# A nanobody against a Flavobacteriales DUF4259 protein

The surface covered by this nanobody was a stretch of beta strands and neighboring loops on a DUF4259 domain-containing protein from Flavobacteriales. It offered exposed aromatic rings, which provide room for packing, among acidic side chains, which attract positive charge.

The target sequence: MIVEENYIQKAGGDSADNVNLSDIRKAILELSKMDDEHGAFWVGIFGPEIDEVVLEVHKDLTLIGNFDGTAENEIKKVAKNWNEVESNFELLLNGNLTELKKRLKKN

The starting nanobody: QVKLEESGGGSVQTGGSLRLTCAASGRTVEDLDSGWFRQAPGKEREFVSGIRWKGGRTGYADSVKGRFTISRDNAKNTVDLQMNSLKPEDTAIYYCAAAEKYVRLTRPGFFSYWGQGTQVTVSS

A model of the two together, with the target as the first chain:
Amino acid sequence: MIVEENYIQKAGGDSADNVNLSDIRKAILELSKMDDEHGAFWVGIFGPEIDEVVLEVHKDLTLIGNFDGTAENEIKKVAKNWNEVESNFELLLNGNLTELKKRLKKN
Amino acid sequence: QVKLEESGGGSVQTGGSLRLTCAASGRTVEDLDSGWFRQAPGKEREFVSGIRWKGGRTGYADSVKGRFTISRDNAKNTVDLQMNSLKPEDTAIYYCAAAEKYVRLTRPGFFSYWGQGTQVTVSS
């Protein structure tokens, strides 16, 4: 699917618009080094056929995908490592939502 | 400092309609993520609908999709919730909420500003 816009929001308050994978890698590095076990950030995407899809990650490697704007339909997964986290954000940024959803459900 | 004031609540019969209005002051609504939440007696506050500060993109809880419409009027500095085809299970106190930007719209704990609430009662 086509992605027109995106944003990143960090739990600490910092945000940016229209980030790329390099920005995501920096955010992952920052998160991985935090002492705060509750550290997190999320990335949202928008497009002509995409209302909003959000992928959230926590320092404990928990990923949370929201594909339809409801709390009831969030998909949670604990990633094995930060490389898996990065690969899921790459799928998000590229609008590969079918594969992203499939990977988040895989456990 | 953002202040939010809800209006438009009341009682209607099943199948009726109501329009809730959230009037904001202190900040323009085009700079805020905004949402409507509701709380029925004995239940936790739940997401109803939200609208992003940028681009006006909207989200809805599954239980209200197709029946409720959120909108924003930057000139009036309001966020409205048009509620159609109302059901008894829509009975709740409805709260307007706002945040600086890009909060998780479905999570009330991310919203910094709240109205006092307006009662909606849908009778059989």

Residues are numbered sequentially along each chain, without an antibody numbering scheme. Every structure and outcome here came from computation on the modelled interface, and none was measured. Each candidate was built on the best design so far, the incumbent, and compared with it. All replacements were in the binder.

## CDR3 and CDR2 across the strands

The first candidate combined Lys101Asp, Tyr102Asp and Arg107Gly in CDR3. Lys101 had grazed the target's Gln9 and Ser15, while Arg107 formed salt bridges with its Glu56 and Glu74. Tyr102 lay against target Tyr7 and Gln9 and hydrogen-bonded to Asp17 and, through a backbone bond, Trp42. Predicted affinity was far lower, and no reliable pose emerged. Trading positive charges for negative ones probably suited this acidic surface poorly.

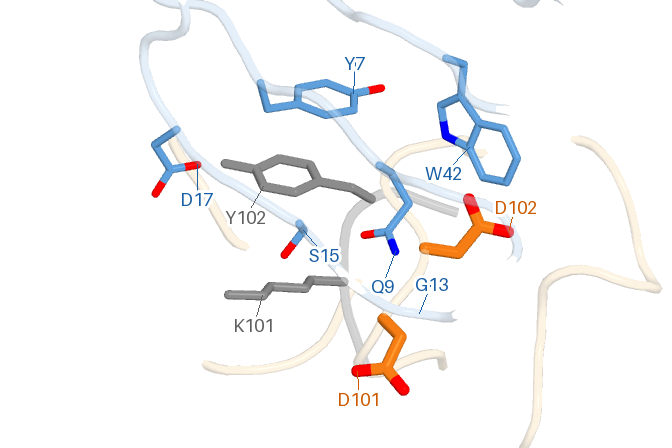
Tyr102Asp and Lys101Asp are overlaid on the earlier pose near target Tyr7, Gln9, Asp17 and Trp42, with old side chains gray, new ones orange and target residues blue. Dashes in these pictures mark polar contacts in a single prediction; the discussion ignores those that don't recur across predictions.

Next came Arg57Leu in CDR2, with Thr106Trp and Phe110Tyr in CDR3. The old residues had rested on the target's Phe46, its Thr70 and Ala71, and its Trp42, respectively. Grafting these onto the incumbent greatly loosened its predicted grip. The model found no dependable placement, and blame could not be divided among the three.

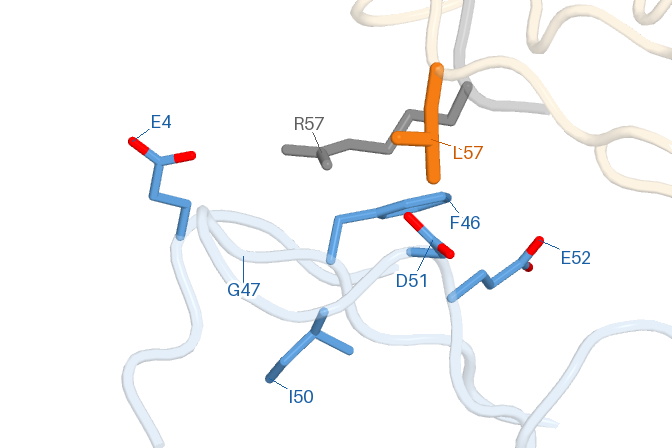
Arg57Leu is shown with target Phe46, Asp51 and Glu52.

Arg57Val changed only the residue lying on target Phe46. Here predicted binding suffered, and the pose became uncertain. A short, branched valine may lack the reach to cover that ring, and it also gives up a positive charge.

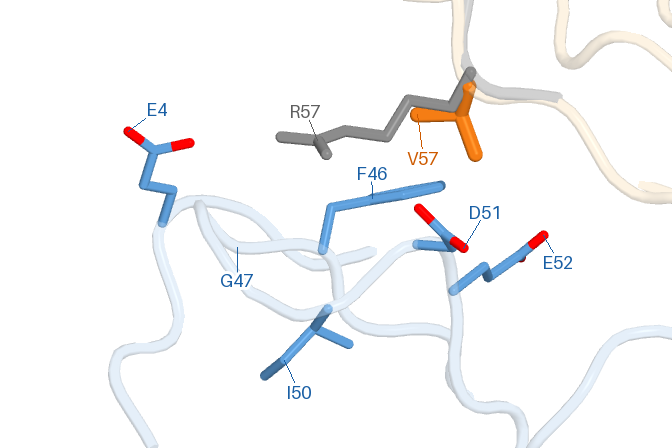
Arg57Val is overlaid on the earlier pose near target Phe46 and Glu52.

Another candidate joined Arg52Leu, Arg57Leu and Leu105Phe. Besides Arg57's packing, this involved Arg52's hydrogen bond to target Tyr7 and salt bridge with Glu52; Leu105 had no stable partner. Swapping these in left a much weaker predicted binder with no settled pose. Leucine can make neither of Arg52's polar bonds, which plausibly contributed.

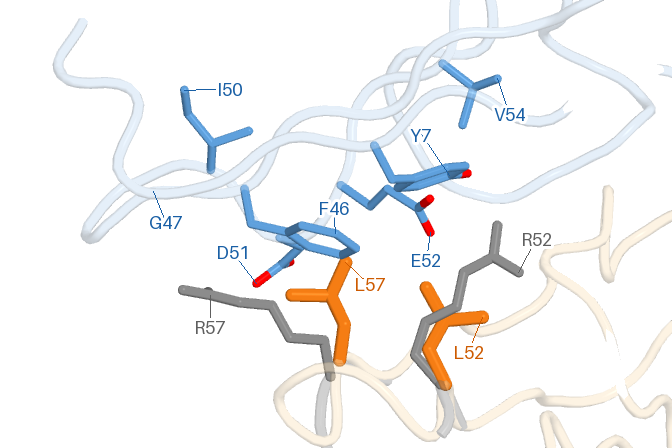
Arg57Leu and Arg52Leu are overlaid on the earlier pose near target Tyr7, Phe46 and Glu52.

## CDR3 around the target's Gln9 and Trp42

Lys101Gly removed the side chain that grazed target Gln9 and Ser15. According to the prediction, this variant bound better, and it became the incumbent. Gly101 only brushed Gln9, but the binder's Lys54 now packed against target Asp17, already its salt-bridge partner. Shedding a long, little-used side chain may have let the loops settle closer.

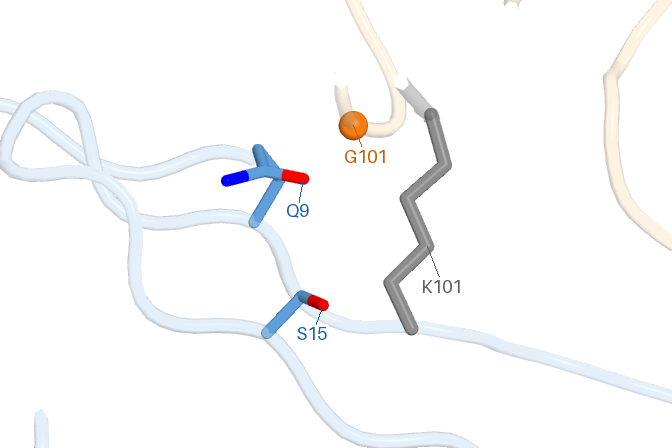
Lys101Gly is shown with target Gln9 and Ser15.

Tyr102Phe removed a single hydroxyl. The tyrosine had packed on target Tyr7 and Gln9, with backbone hydrogen bonds to Gln9 and Trp42 and another hydrogen bond to Asp17. Computed affinity was far lower, and no trustworthy pose remained. Since phenylalanine keeps the ring and backbone, the hydroxyl's likely bond to Asp17 appeared to be an anchor.

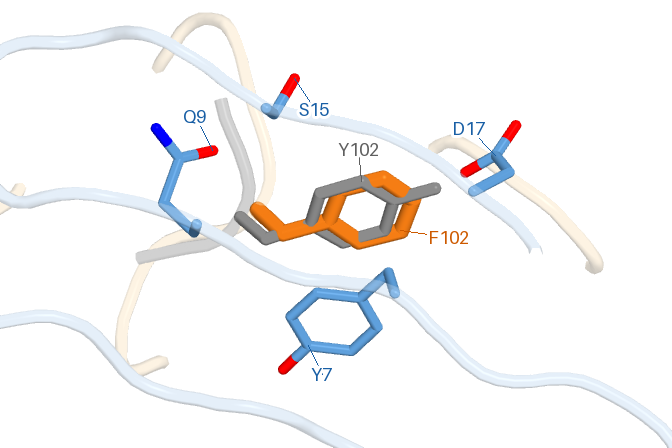
Tyr102Phe is shown with target Tyr7, Gln9, Ser15 and Asp17.

Ala99Arg, Leu105Tyr and Phe110Tyr arrived together. Ala99 had no lasting contact, Leu105 now skimmed target Glu52, and Phe110 rested on Trp42. Adding them sharply weakened the modelled grip. Without a credible pose, there were no new contacts to explain why.

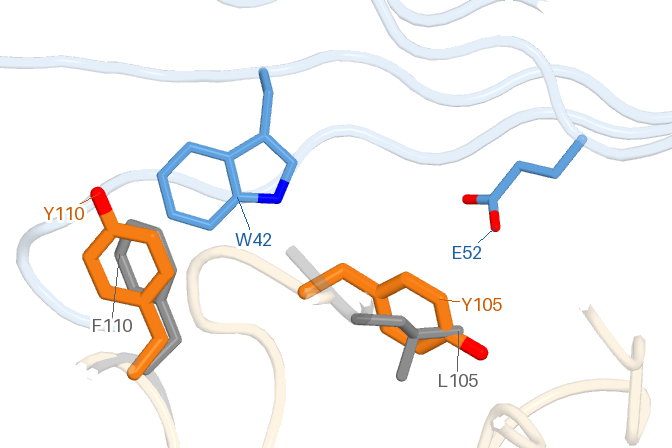
Phe110Tyr and Leu105Tyr are overlaid on the earlier pose near target Trp42 and Glu52.

The next candidate carried Val103Ala, Leu105Phe and Thr106Pro. Val103 had lightly touched target Trp42 and Leu105 had skimmed Glu52, while Thr106 lay on the loop of Gly69, Thr70 and Ala71. Predicted binding improved, and all three were carried forward. Ala103 still brushed Trp42, Phe105 had no regular partner, and Pro106 packed on Ala71. These sparser contacts did not explain the gain. Proline might have stiffened CDR3 in a useful shape, but it was never tested alone.

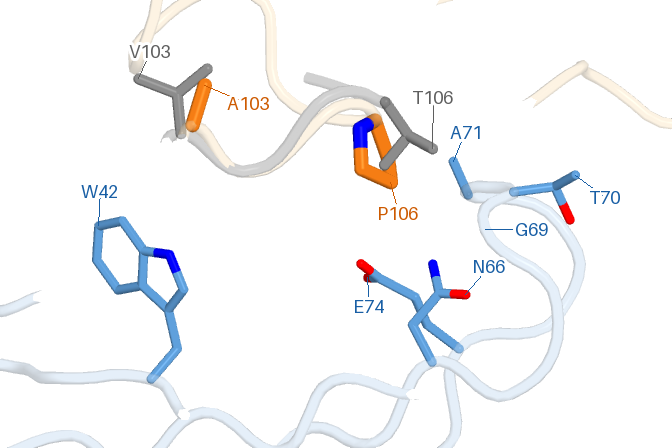
Thr106Pro and Val103Ala are shown with target Trp42, Gly69, Thr70 and Ala71.

Ala99Arg and Phe110Tyr returned, now with Phe111Trp. Of the old residues, only Phe110 had a consistent contact, on target Trp42. Swapping these in made a stronger predicted binder, which became the incumbent. Tyr110 kept the packing and added a hydrogen bond to target Glu56, while Arg99 grazed Gln9 and Trp42, and Trp111 made no firm contact. The new bond was a plausible, though unisolated, cause. The result also cast suspicion on Tyr105 in the earlier trio, although the background differed.

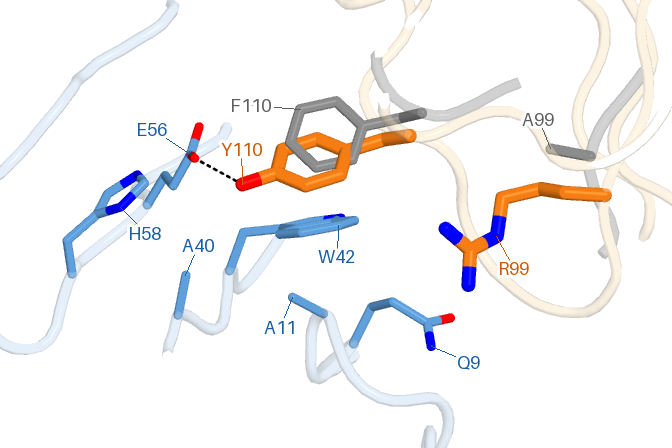
Phe110Tyr and Ala99Arg are shown with target Gln9, Trp42 and Glu56.

## Contacts spanning both loops

Arg57Tyr, Pro106Trp and Tyr110Phe followed. Arg57 had rested on target Phe46 and Pro106 on Thr70 and Ala71, while Tyr110 engaged Trp42 and Glu56. By the prediction, this variant bound far worse. Tyr57 packed on target Phe46 and Gly47 and hydrogen-bonded to Glu4, Trp106 lay against Asn66 and Gly69, and the binder's Tyr102 gained packing on Asp17. Phe110 kept Trp42 but lost Glu56. The added contacts apparently could not offset some combination of the lost bond, lost charge and altered loop.

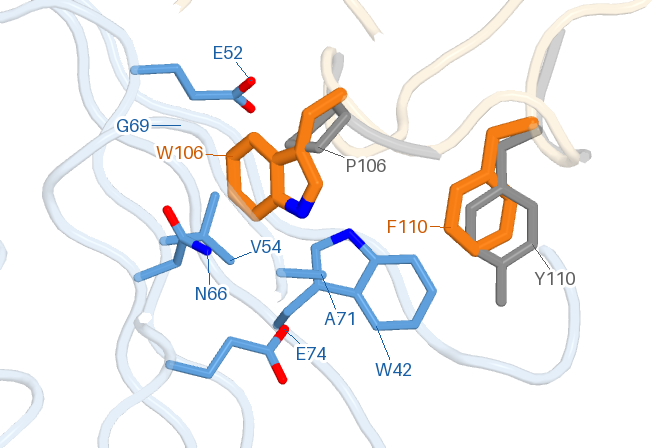
Pro106Trp and Tyr110Phe are shown near target Trp42, Asn66, Gly69 and Ala71, with the old binder overlaid on the new pose.

Arg52His, Arg57Thr and Tyr102Gly altered the partners of target Tyr7 and Glu52, of Phe46, and of the patch around Gln9 and Asp17, respectively. Expected affinity dropped steeply, with no convincing pose. Glycine lacks both the tyrosine's ring and its hydroxyl, though the shorter CDR2 residues may also have mattered.

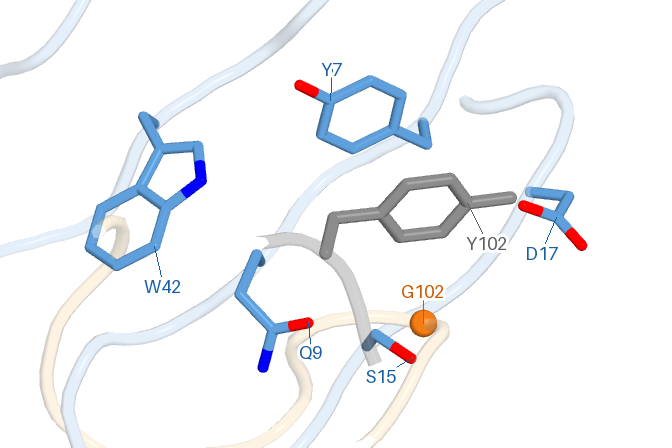
Tyr102Gly is overlaid on the earlier pose near target Tyr7, Gln9, Asp17 and Trp42.

Gly101Leu restored a side chain where glycine just brushed target Gln9 and Ser15. This graft greatly loosened the predicted grip and left the placement unresolved. With glycine outperforming both lysine and leucine, the position seemed to need either little bulk or glycine's backbone freedom.

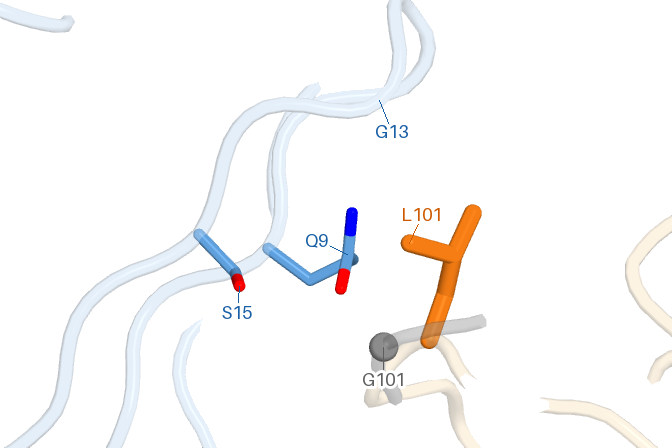
Gly101Leu is shown with target Gln9, Gly13 and Ser15.

## CDR2 beside the target's Asp17 and Glu52

One candidate combined Arg52Leu, Trp53Phe and Lys54Gln. Arg52 had bonded to target Tyr7 and Glu52, Trp53 had no persistent contact, and Lys54 packed and paired with Asp17. Predicted binding suffered badly, and the model could not settle on a pose. Removing the positive partners of two salt bridges was the likely reason.

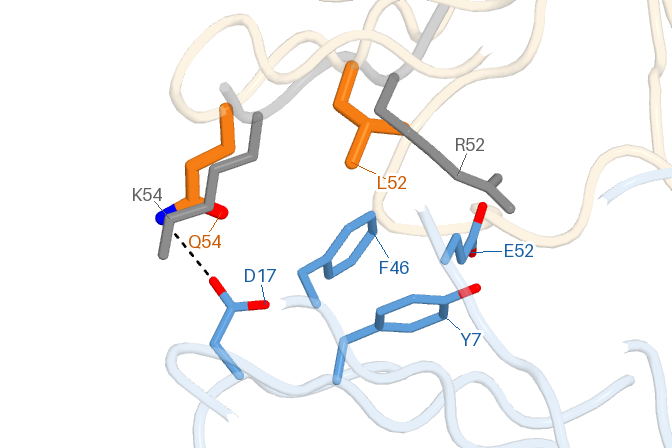
Arg52Leu and Lys54Gln are shown with target Tyr7, Asp17 and Glu52.

Arg52Glu, Lys54Tyr and Arg57Asn changed those same two salt-bridging residues and the one on target Phe46. Swapping them in gave a far weaker predicted binder, again without a reliable pose. Beyond the lost positive charges, the new glutamate would probably repel the target's Glu52.

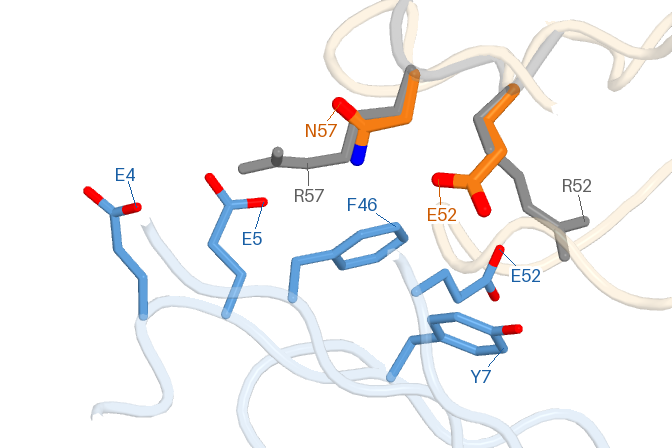
Arg52Glu and Arg57Asn are overlaid on the earlier pose near target Tyr7, Phe46 and Glu52.

Lys54Tyr then stood alone, changing the lysine paired with target Asp17. The prediction had it binding far worse. Tyr54 merely grazed target Glu5, and the binder's framework Asp62 came near the like-charged target Glu72. A neutral ring apparently could not substitute for the salt bridge.

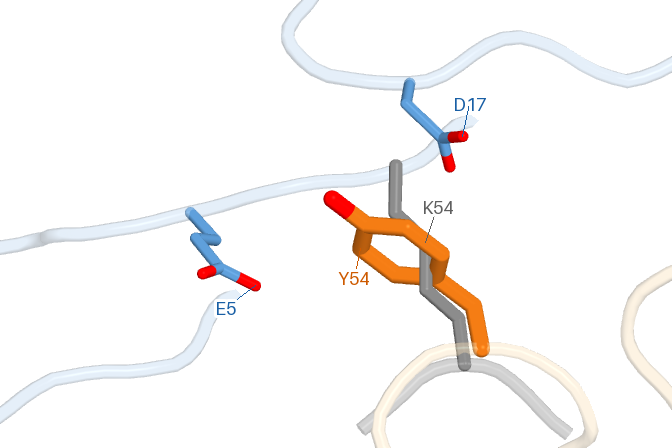
Lys54Tyr is shown with target Glu5 and Asp17.

## Aromatic residues at the margins

Trp53Tyr exchanged a ring that had no stable contact with the target. Predicted affinity was similar, and the incumbent stayed. Tyr53 only skimmed target Ser15, suggesting that either ring could sit here while contributing little directly.

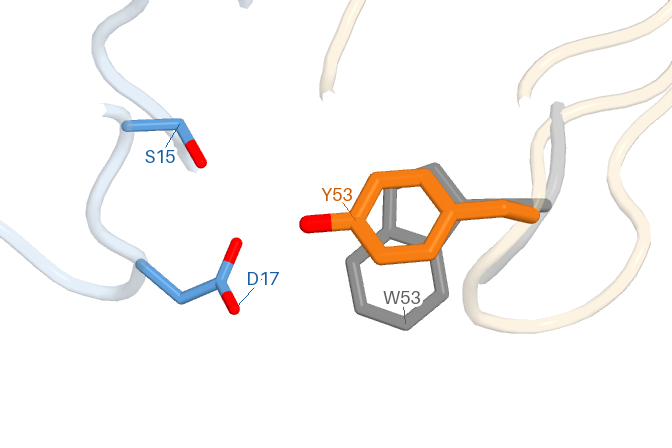
Trp53Tyr is shown with target Ser15 and Asp17.

Phe105Tyr added a hydroxyl to another ring without a regular target partner. It greatly weakened the modelled grip, and no dependable pose was found. The contacts offered no explanation. Since leucine and phenylalanine were accommodated and both tyrosine candidates fared poorly, a polar group might have been unwelcome here.

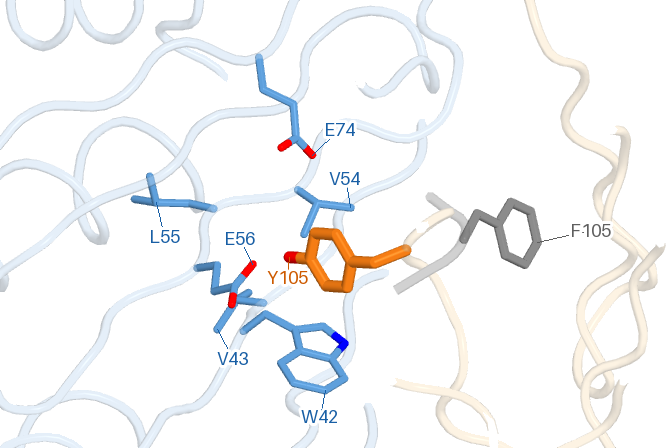
Phe105Tyr is overlaid on the earlier pose near target Trp42, Val54, Glu56 and Glu74.

## The whole interface

The best design carried Ala99Arg, Lys101Gly, Val103Ala, Leu105Phe, Thr106Pro, Phe110Tyr and Phe111Trp. It was predicted to bind far better than the starting nanobody, with a confidently modelled interface.

Its sequence: QVKLEESGGGSVQTGGSLRLTCAASGRTVEDLDSGWFRQAPGKEREFVSGIRWKGGRTGYADSVKGRFTISRDNAKNTVDLQMNSLKPEDTAIYYCAAREGYARFPRPGYWSYWGQGTQVTVSS

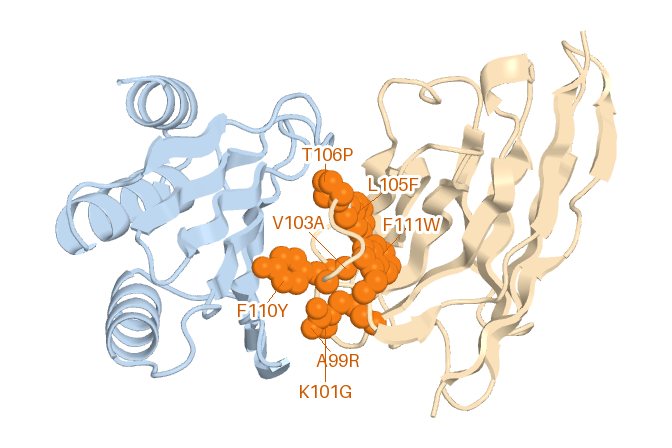
The final complex is shown with the target pale blue, the binder pale orange and side chains that differ from the start as orange spheres.

The predictions favored a binder that met this target's acids with positive charges and hydroxyls while covering its aromatic rings. Single replacements supported Tyr102 and Lys54 at target Asp17, Arg57 on target Phe46, and glycine at binder position 101. The modelled interface also rested on Arg52 at target Tyr7 and Glu52, and on Arg104 and Arg107 at target Glu56 and Glu74, with Arg104 also covering Trp42 and Val54. Arg52 and Arg107 were changed only in groups, and Arg104 never.

Tyr110, reaching target Trp42 and Glu56, and compact Pro106, against the Thr70 and Ala71 loop, were favored as members of combinations. The predictions argued against neutralizing or reversing the CDR2 charges, removing the hydroxyl at 102, adding bulk at 101, or placing tyrosine at 105.